# Swapping loop residues on a nanobody against a GIY-YIG domain protein

The target is a bacterial GIY-YIG domain-containing protein, and the sequence used may cover just one domain of it. The binder is a 124-residue nanobody with three variable loops, CDR1, CDR2 and CDR3. Every structure and outcome here is a computer prediction, not a laboratory result.

Target sequence: MNKGLYILKIRLKEGQEIAVGALGSAYFPSGLYVYVGSAQKGLKARIKRHLARHKRLFWHIDYLLEKAEVIGIESLAGSKEKECVLSQKFCHSGGKVVMKGFGASDCSCPTHLYYLGHPSSE

Starting design: QVQLVESGGGLVQAGGSLRLSCAASRRSYGITAMAWFRQAPGKEREFVAKIGILSGITTYGDSVKGRFTISRDNAEYLVYLQMDSLKPEDTAVYYCAAGNTSDGSVGESDFDYWGQGTQVTVSS

The predicted pose of the binder on its target:
């Protein structure tokens, strides 16, 4: 599949201040995050780029991934219009906004990155 | 290691309903999808249903669409398969599977972890 939506599950081991391009800086607590994105072409290449260690910082997610690690990927069929719907699902499921505007286009959700906290038991 | 434990199998009459459950251990963060497969005697293992743990989006095999519903617990790696309007052809061992899968993928090789299976028998 060359087009679609994707969800990155991300782990930040140490809470820290992260500067995110022109969006500014915010404190990112340690723990788990989910990021929702889409690709109109080259979905596999887009995901591969997110996993790459050495890349120029371009998208907001690039700044977080300098400090954090992708630990899971889910990709889905869907149009760009459904990106915001998918992102809002995490907001309604208790995901917390750390940085408003992160990865968001013109849609109703405040962000495409949600903080999920730590696993409660292990 | 992720371990998968199925439950809820049994004997049911045609037209009846049954609900299967699968619990994954909480030792791995790498699971983003869970699925059900089934294998009838003398047949290849066949995809039944998949749910994205992060998205909640479901995919169904053609032979069960409209009759089976996969769902998940919001806070746990716990998934259910509600099987309605059961037919003798649904008789099989049902396996829970888990892994980190791409969209549209329903092949056995896309799932890293497998349960031992639970028998479902549908009598006429």
């Amino acid at each position: 599949m060359n087009k679609g939506l994707y969800i990155l599950k991300i782990r930040l081991k140490e809470g820290q201040e992260i500067a995110v391009g022109a969006l500014g800086s915010a404190y990112f607590p340690s723990g788990l995050y989910v990021y929702v994105g889409s690709a109109q072409k080259g979905l596999k290449a887009r995901i591969k780029r997110h996993l790459a260690r050495h890349k120029r910082l371009f998208w907001h997610i690039d700044y977080l991934l300098e400090k954090a690690e992708v630990i899971g990927i889910e990709s889905l069929a869907g149009s760009k219009e459904k990106e915001c719907v998918l992102s809002q699902k995490f907001c309604h499921s208790g995901g917390k906004v750390v940085m408003k505007g992160f990865g968001a286009s013109d849609c109703s959700c405040p962000t495409h990155l949600y903080y999920l906290g730590h696993p409660s038991s292990e | 290691q992720v371990q998968l434990v199925e439950s809820g199998g049994g004997l049911v009459q045609a037209g009846g309903s049954l609900r299967l459950s699968c619990a994954a251990s909480r030792r791995s963060y790498g699971i983003t999808a869970m699925a059900w497969f089934r294998q009838a005697p003398g047949k290849e293992r066949e995809f039944v249903a998949k749910i994205g743990i992060l998205s909640g989006i479901t995919t169904y095999g053609d032979s069960v669409k409209g009759r089976f519903t996969i769902s998940r617990d919001n806070a746990e790696y716990l998934v259910y398969l509600q099987m309605d309007s059961l037919k003798p052809e649904d008789t099989a061992v049902y396996y829970c599977a888990a892994g980190n899968t791409s969209d549209g993928s329903v092949g056995e090789s896309d799932f890293d972890y497998w349960g031992q299976g639970t028998q479902v028998t549908v009598s006429s």

The starting design has no reliably modelled position on the target. It is the first incumbent, meaning the best design so far, on which the next is built and against which it is judged. Swaps are always in the binder, and numbering runs sequentially along each chain rather than following an antibody scheme.

## 1. Ile53Arg + Leu54Thr + Ser102Leu

Consider Ile53Arg + Leu54Thr + Ser102Leu. Relative to the incumbent, predicted affinity is lowered. CDR2 trades two hydrophobic side chains for a charged and a polar one, while CDR3 gains a leucine. Neither design docks convincingly, so contacts cannot explain the drop. The starting design stays.

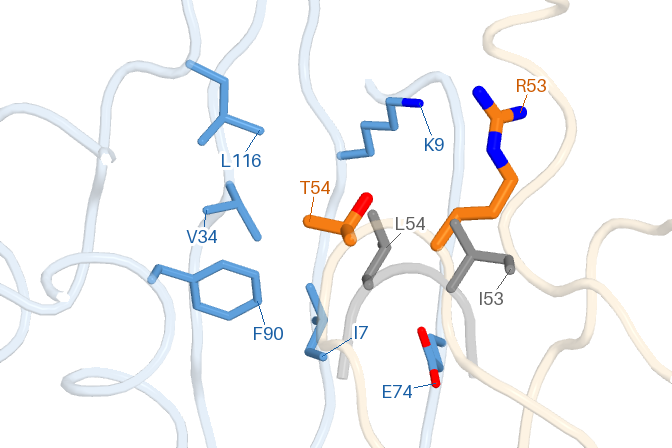
Leu54Thr and Ile53Arg, with old side chains in gray, new ones in orange and target residues, including Ile7, Lys9, Glu74 and Phe90, in blue. These views use one predicted model apiece and draw its polar contacts as dashes; the discussion ignores those that don't recur across predictions.

## 2. Ser55Thr + Asp103Ser

The binder bearing Ser55Thr + Asp103Ser is predicted to stick worse than the incumbent. Threonine adds a methyl branch in CDR2, and serine removes a negative charge from CDR3. The placement is still uncertain, leaving no contacts to interpret, and both swaps are dropped.

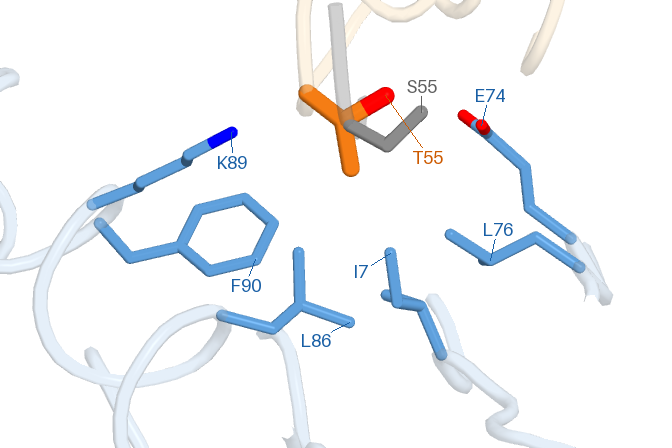
Ser55Thr with target residues including Glu74, Leu76 and Lys89.

## 3. Ile53Leu

Carrying Ile53Leu, the binder improves in predicted binding and becomes the incumbent. It now has a credible pose, although Leu53 itself only grazes target Glu74. So slight a contact hardly explains the gain. Moving the side chain's branch away from the backbone may instead let CDR2 take a more suitable shape.

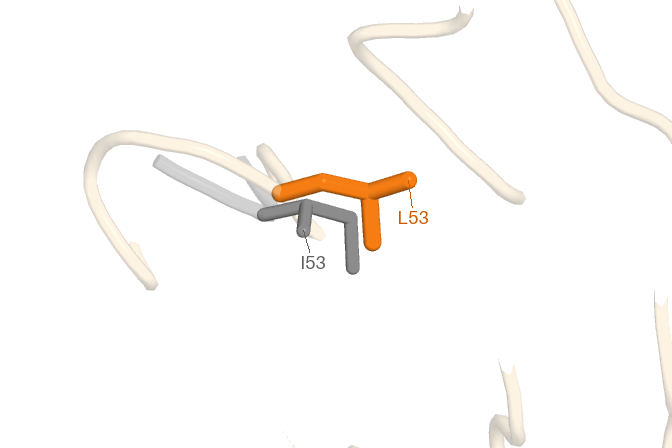
Ile53Leu, with no target residue near enough to be drawn.

## 4. Thr32Lys + Ser55Tyr + Asn100Arg

Consider Thr32Lys + Ser55Tyr + Asn100Arg. Predicted affinity falls far below the incumbent's, and the pose becomes unreliable.

In the incumbent, Thr32 of CDR1 rests against the target strand at Gly72, Ile73 and Glu74. The side chains of Thr32 and CDR3's Asn100 both hydrogen-bond to the backbone of Ile73, while Ser55 bonds to Glu74 through backbone and side chain. Larger residues probably cannot reproduce these close contacts, though no one swap can be blamed. None is kept.

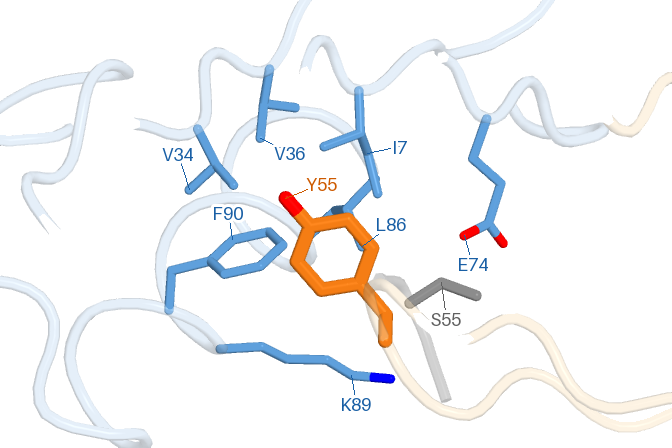
Ser55Tyr laid onto the earlier design's pose, with target residues including Ile7, Glu74, Lys89 and Phe90.

## 5. Arg26Leu + Tyr29Glu + Thr101Ile

The binder bearing Arg26Leu + Tyr29Glu + Thr101Ile is expected to stick better than the incumbent, and all three swaps carry forward.

In CDR1, position 26 has no lasting contact either way. Tyr29 lay against target Ile71, whereas Glu29 forms a salt bridge with target Arg11, hydrogen-bonds through its backbone to Lys9 and touches Pro119. In CDR3, Thr101 only brushed target residues 73 to 75, but the more hydrophobic Ile101 packs against Ile73.

The pose also shifts, bringing backbone-to-backbone hydrogen bonds from binder Asn100 to target Ile73, and from binder Ser102 to Ile73 and Ser75. This resembles the pairing of strands in a sheet and plausibly helps, but the credit cannot be divided among the swaps.

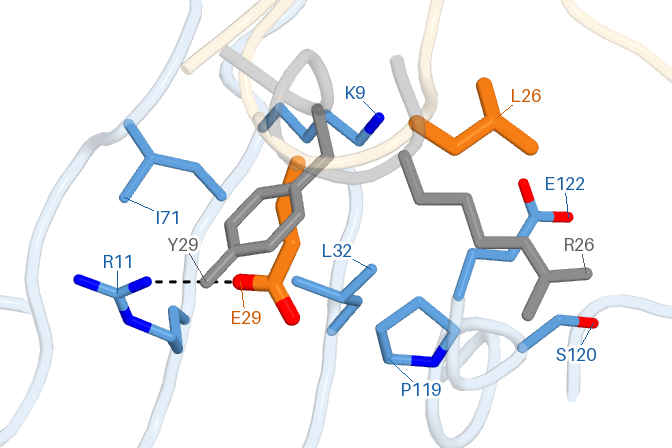
Tyr29Glu and Arg26Leu with target residues including Lys9, Arg11, Ile71 and Pro119.

## 6. Glu29Tyr

Carrying Glu29Tyr, the binder is essentially unchanged in predicted binding. The restored tyrosine loses the salt bridge to target Arg11, keeps the backbone bond to Lys9, and lies against Pro119 and Glu122. The salt bridge therefore looks dispensable, perhaps because ring packing makes up for it. The incumbent keeps Glu29.

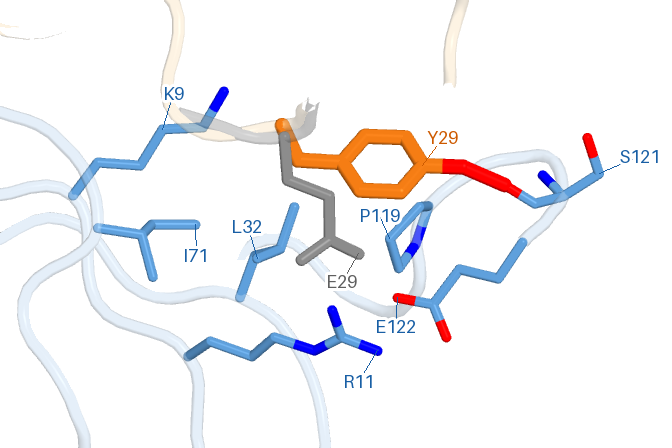
Glu29Tyr with target residues including Lys9, Arg11, Pro119 and Glu122.

## 7. Leu26Tyr + Gly30Ala

Consider Leu26Tyr + Gly30Ala. Predicted affinity is lower than the incumbent's. Position 26 still makes no steady contact. Gly30 skimmed target Ile71 and Gly72, and Ala30 skims these plus Lys9, while neighbouring Glu29 loses its packing against target Pro119. The added methyl may nudge CDR1, but an indirect effect of Tyr26 cannot be excluded. Both are discarded.

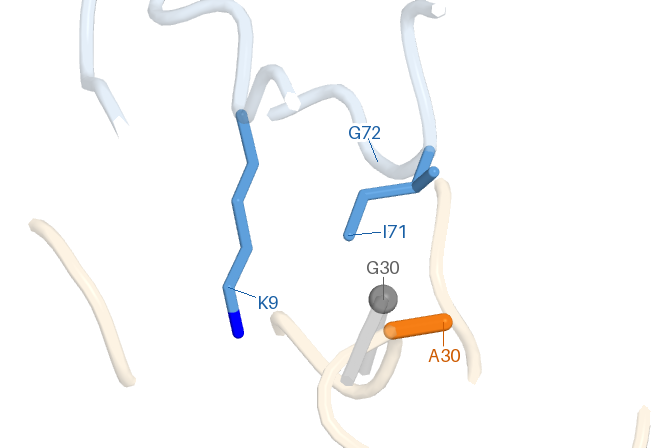
Gly30Ala with target Lys9, Ile71 and Gly72.

## 8. Gly30Phe + Ile57Arg + Ser102Pro

The binder bearing Gly30Phe + Ile57Arg + Ser102Pro is predicted to stick far worse, with no dependable pose. Phenylalanine adds bulk where glycine skimmed the target, and arginine puts a charge where CDR2's Ile57 lightly touched target Leu76. Proline lacks a backbone NH, which could upset the pairing of position 102 with target Ile73 and Ser75. Any of these might contribute, and the incumbent stands.

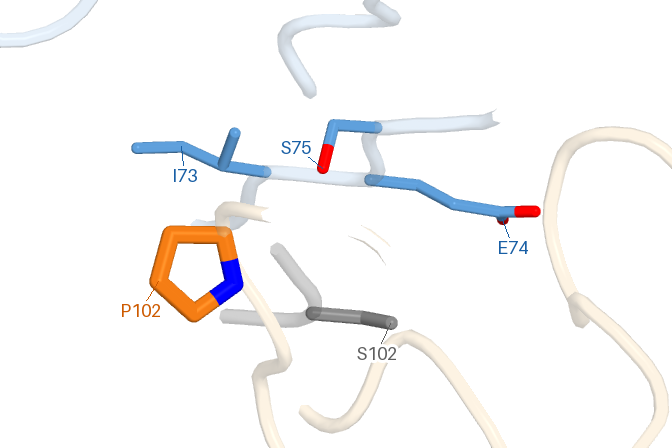
Ser102Pro with target Ile73, Glu74 and Ser75.

## 9. Gly30Pro + Gly56Ile + Gly104Asn

Carrying Gly30Pro + Gly56Ile + Gly104Asn, the binder is severely impaired in predicted binding and no longer docks clearly. Each loop loses a glycine that made only glancing contact: Gly30 with target Ile71 and Gly72, Gly56 with Lys89, and Gly104 with Met1 and Ser75. Glycine permits backbone angles that other residues resist, so loop shape may suffer at one or more sites. The swaps are dropped.

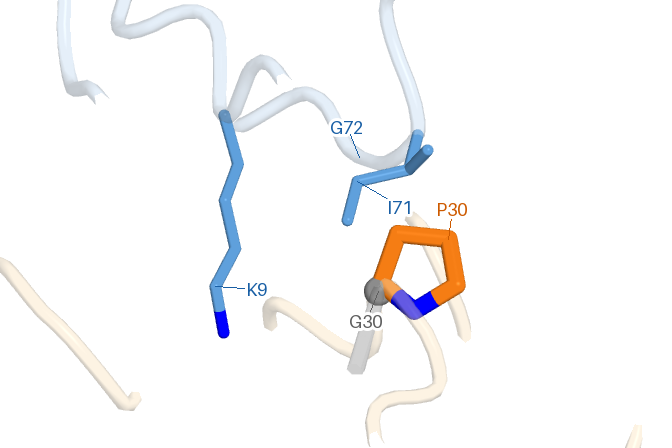
Gly30Pro laid onto the earlier design's pose, with target Lys9, Ile71 and Gly72.

## 10. Thr32Pro + Gly52Lys

Consider Thr32Pro + Gly52Lys. Predicted affinity drops sharply, and no trustworthy pose remains. Proline has no hydroxyl to continue Thr32's bond to the backbone of target Ile73. CDR2's Gly52 just reached target Glu74, and a lysine might seem a natural partner for that acid, but any attraction fails to rescue this pair. The incumbent stays.

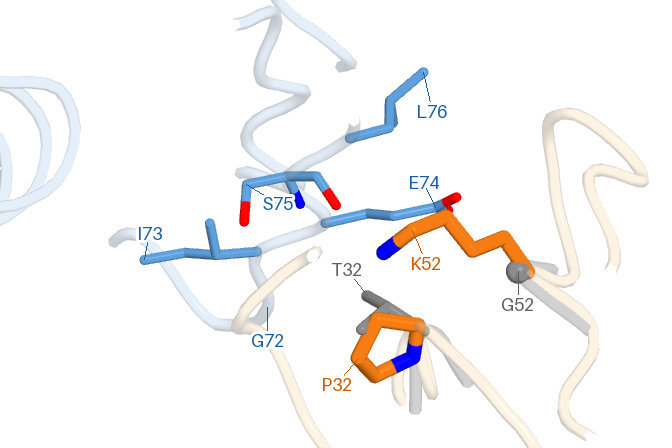
Thr32Pro and Gly52Lys laid onto the earlier design's pose, with the target strand from Gly72 to Leu76.

## 11. Gly52His

The binder bearing Gly52His is expected to stick far worse than the incumbent and is set aside. This swap alone is enough to unsettle the pose. Since Gly52 hardly contacts target Glu74, its value probably lies in the room it leaves or the backbone shape it allows, which would also count against lysine.

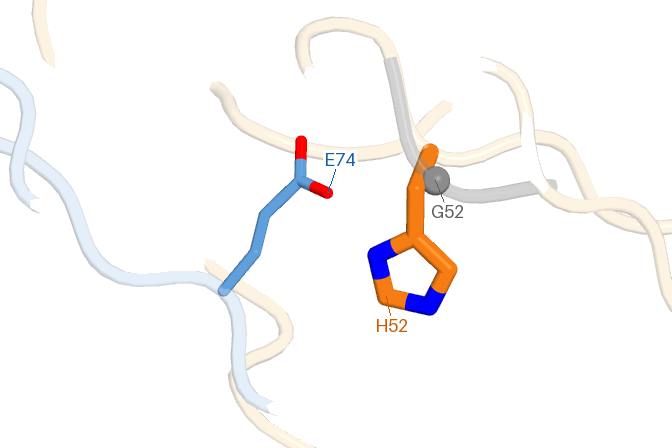
Gly52His with target Glu74.

## 12. Ser55Asn + Ser102Ala

Carrying Ser55Asn + Ser102Ala, the binder is greatly weakened in predicted binding, and its placement becomes uncertain. Ser55 hydrogen-bonded to target Glu74 and Lys89 while nestling against Leu76, an arrangement the longer asparagine may not fit. Ala102 could in principle keep serine's backbone bonds to target Ile73 and Ser75, though it lacks the hydroxyl. The two effects cannot be separated, and both serines stay.

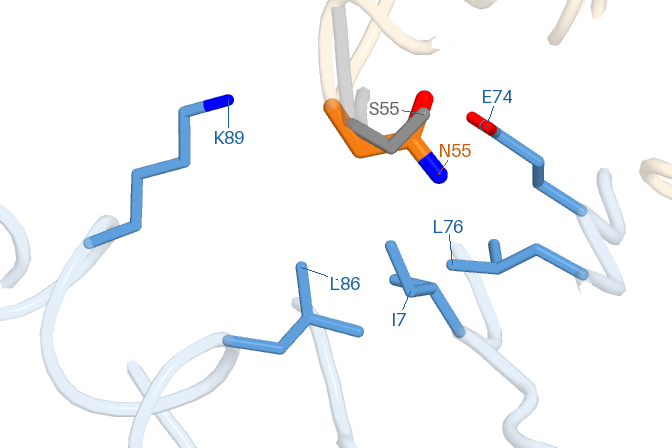
Ser55Asn laid onto the earlier design's pose, with target residues including Glu74, Leu76 and Lys89.

## 13. Gly30Glu + Gly52Ala + Asp103Ala

Consider Gly30Glu + Gly52Ala + Asp103Ala. Predicted affinity is much lower, with no settled pose. Two glycines close to the target gain side chains, which may crowd or strain their loops. Alanine also removes the charge behind Asp103's salt bridge with target Lys44, though this design cannot show whether that bridge matters. Nothing carries forward.

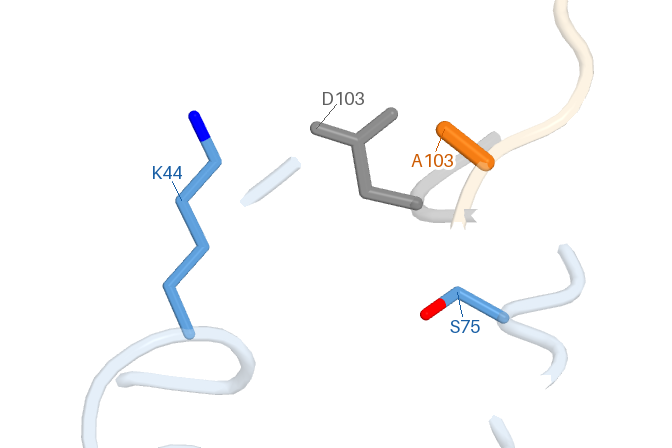
Asp103Ala with target Lys44 and Ser75.

## 14. Ser55Gly + Ser102Trp + Asp103Tyr

The binder bearing Ser55Gly + Ser102Trp + Asp103Tyr is predicted to stick far worse and cannot be placed reliably. Glycine removes the hydroxyl that bonded to target Glu74. Two large rings also enter CDR3 where its backbone bonded to target Ile73 and Ser75, possibly hindering that close approach. The incumbent is retained.

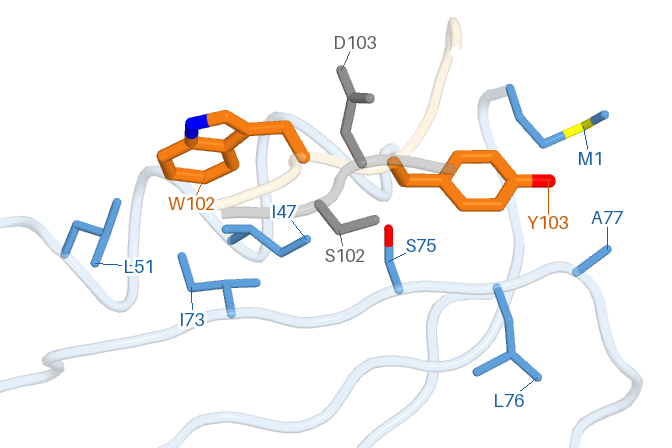
Ser102Trp and Asp103Tyr with target residues including Ile47, Leu51, Ile73 and Ser75.

## 15. Ile101Pro

Carrying Ile101Pro, the binder suffers a large loss in predicted binding, along with its defined pose. Ile101 packed against target Ile73, between the two binder residues that pair with the target's backbone. Proline probably both reduces that packing and bends the segment out of register. Ile101 stays.

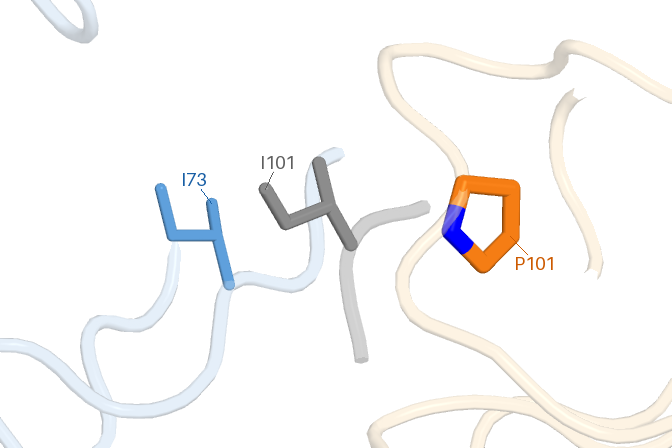
Ile101Pro laid onto the earlier design's pose, with target Ile73.

## 16. Gly99Val + Gly104Asp

Consider Gly99Val + Gly104Asp. Predicted affinity rises greatly, and this becomes the incumbent.

The contacts do not explain the gain. Position 99 has no steady target contact before or after, Asp104 brushes target Met1 and Ser75 as glycine did, and Asp103 actually loses its salt bridge with target Lys44. Replacing flexible glycines on either side of the pairing segment may hold CDR3 nearer its bound shape, but that is an inference, and neither swap is tested alone.

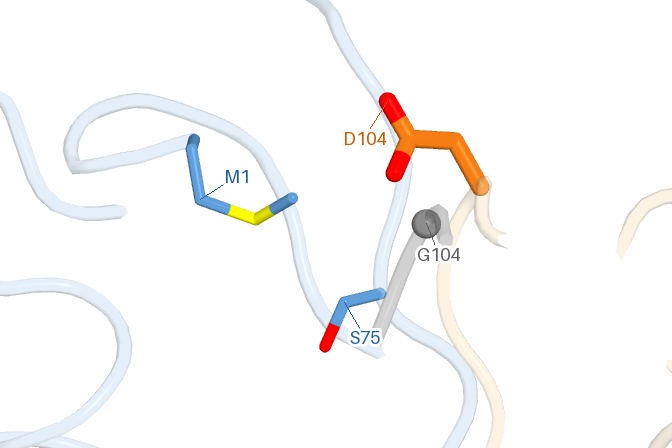
Gly104Asp with target Met1 and Ser75.

## 17. Glu29Tyr + Ile57Leu + Asp112Ala

The binder bearing Glu29Tyr + Ile57Leu + Asp112Ala is expected to stick about as well as the incumbent. Tyr29 again gives up the salt bridge to target Arg11 and keeps the backbone bond to Lys9, packing against Pro119 where Glu29 now meets Ile71. Leu57 rests on target Leu76 just as Ile57 does, and position 112 in CDR3 has no lasting contact either way. These sites appear tolerant, and the incumbent stays.

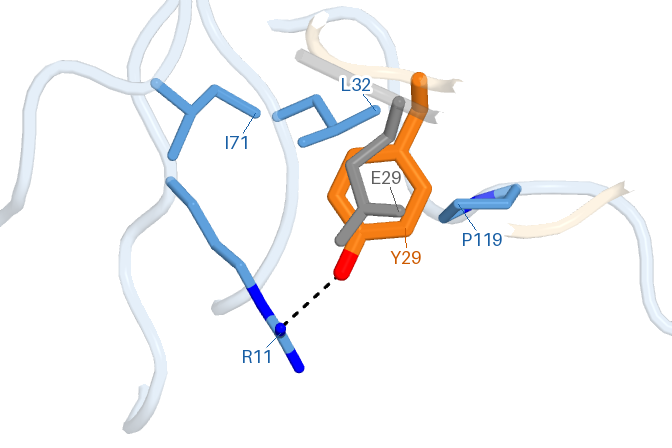
Glu29Tyr with target Arg11, Leu32, Ile71 and Pro119.

## 18. Thr32Ser + Leu54Ile + Ile101Arg

Carrying Thr32Ser + Leu54Ile + Ile101Arg, the binder is much impaired in predicted binding, although it still docks. Ser32 keeps the bond to the backbone of target Ile73 but, lacking threonine's methyl, loses the packing along Gly72 to Glu74. Like leucine, Ile54 contacts target Ile7, Lys9, Glu74 and Phe90. Arg101 still lies against Ile73, but brings a charge to a hydrophobic contact. The lost packing is the most visible change, though any of the three could be costly, and none is kept.

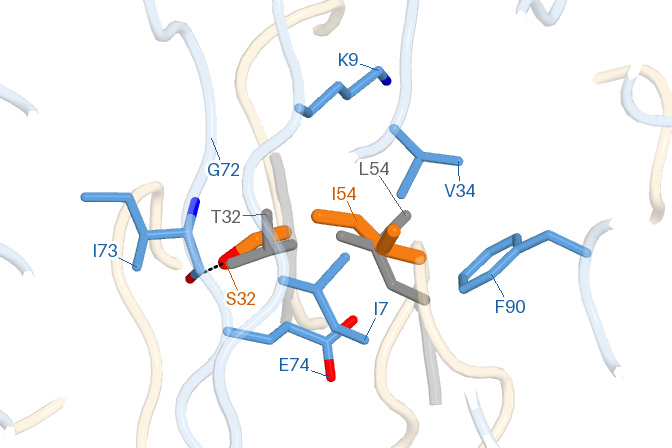
Leu54Ile and Thr32Ser with target residues including Ile7, Lys9, Gly72, Ile73, Glu74 and Phe90.

## What this target wants from a binder

The best design overall is design 16, which carries Arg26Leu + Tyr29Glu + Ile53Leu + Gly99Val + Thr101Ile + Gly104Asp. It has a confidently modelled interface and is predicted to bind far better than the starting design.

Final design: QVQLVESGGGLVQAGGSLRLSCAASLRSEGITAMAWFRQAPGKEREFVAKIGLLSGITTYGDSVKGRFTISRDNAEYLVYLQMDSLKPEDTAVYYCAAVNISDDSVGESDFDYWGQGTQVTVSS

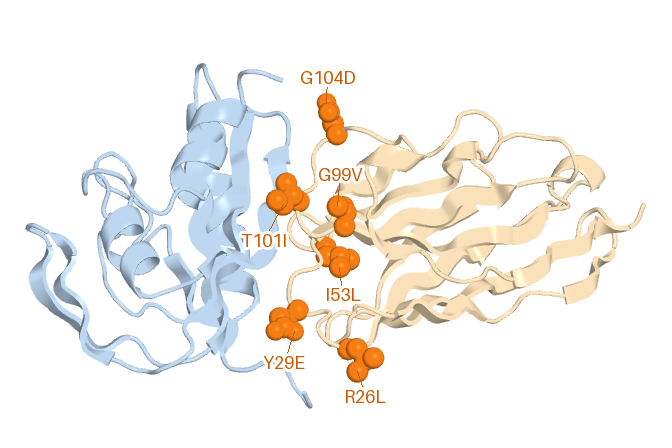
The whole final complex, with the target in pale blue, the binder in pale orange and side chains that differ from the start as orange spheres.

The predictions favor a binder that grips the target strand from Gly72 to Leu76 with all three loops. In CDR3, the backbones of Asn100 and Ser102 pair with target Ile73 and Ser75, with hydrophobic Ile101 packed between them. Val99 and Asp104 are favored together at the flanks.

In CDR1, Thr32 supplies both a hydroxyl for the target backbone and a methyl for packing. Position 29 accepts glutamate or tyrosine, each bonding through its backbone to target Lys9, which framework Tyr77 of the binder also engages.

In CDR2, the predictions favor leucine over isoleucine at 53. The interface uses Leu54 against the target's Ile7 and Phe90, a small hydroxyl-bearing Ser55 for Glu74, and isoleucine or leucine at 57 against Leu76.

The clearest things to avoid are proline at 101 and histidine at 52, each damaging on its own in the predictions. Designs with any replacement for Gly30, Thr32, Gly52, Ser55 or Ser102 also fare worse, though mostly with other swaps alongside. The salt bridges to target Arg11 and Lys44 appear optional, so the predictions favor preserving backbone pairing and close packing ahead of matching charges.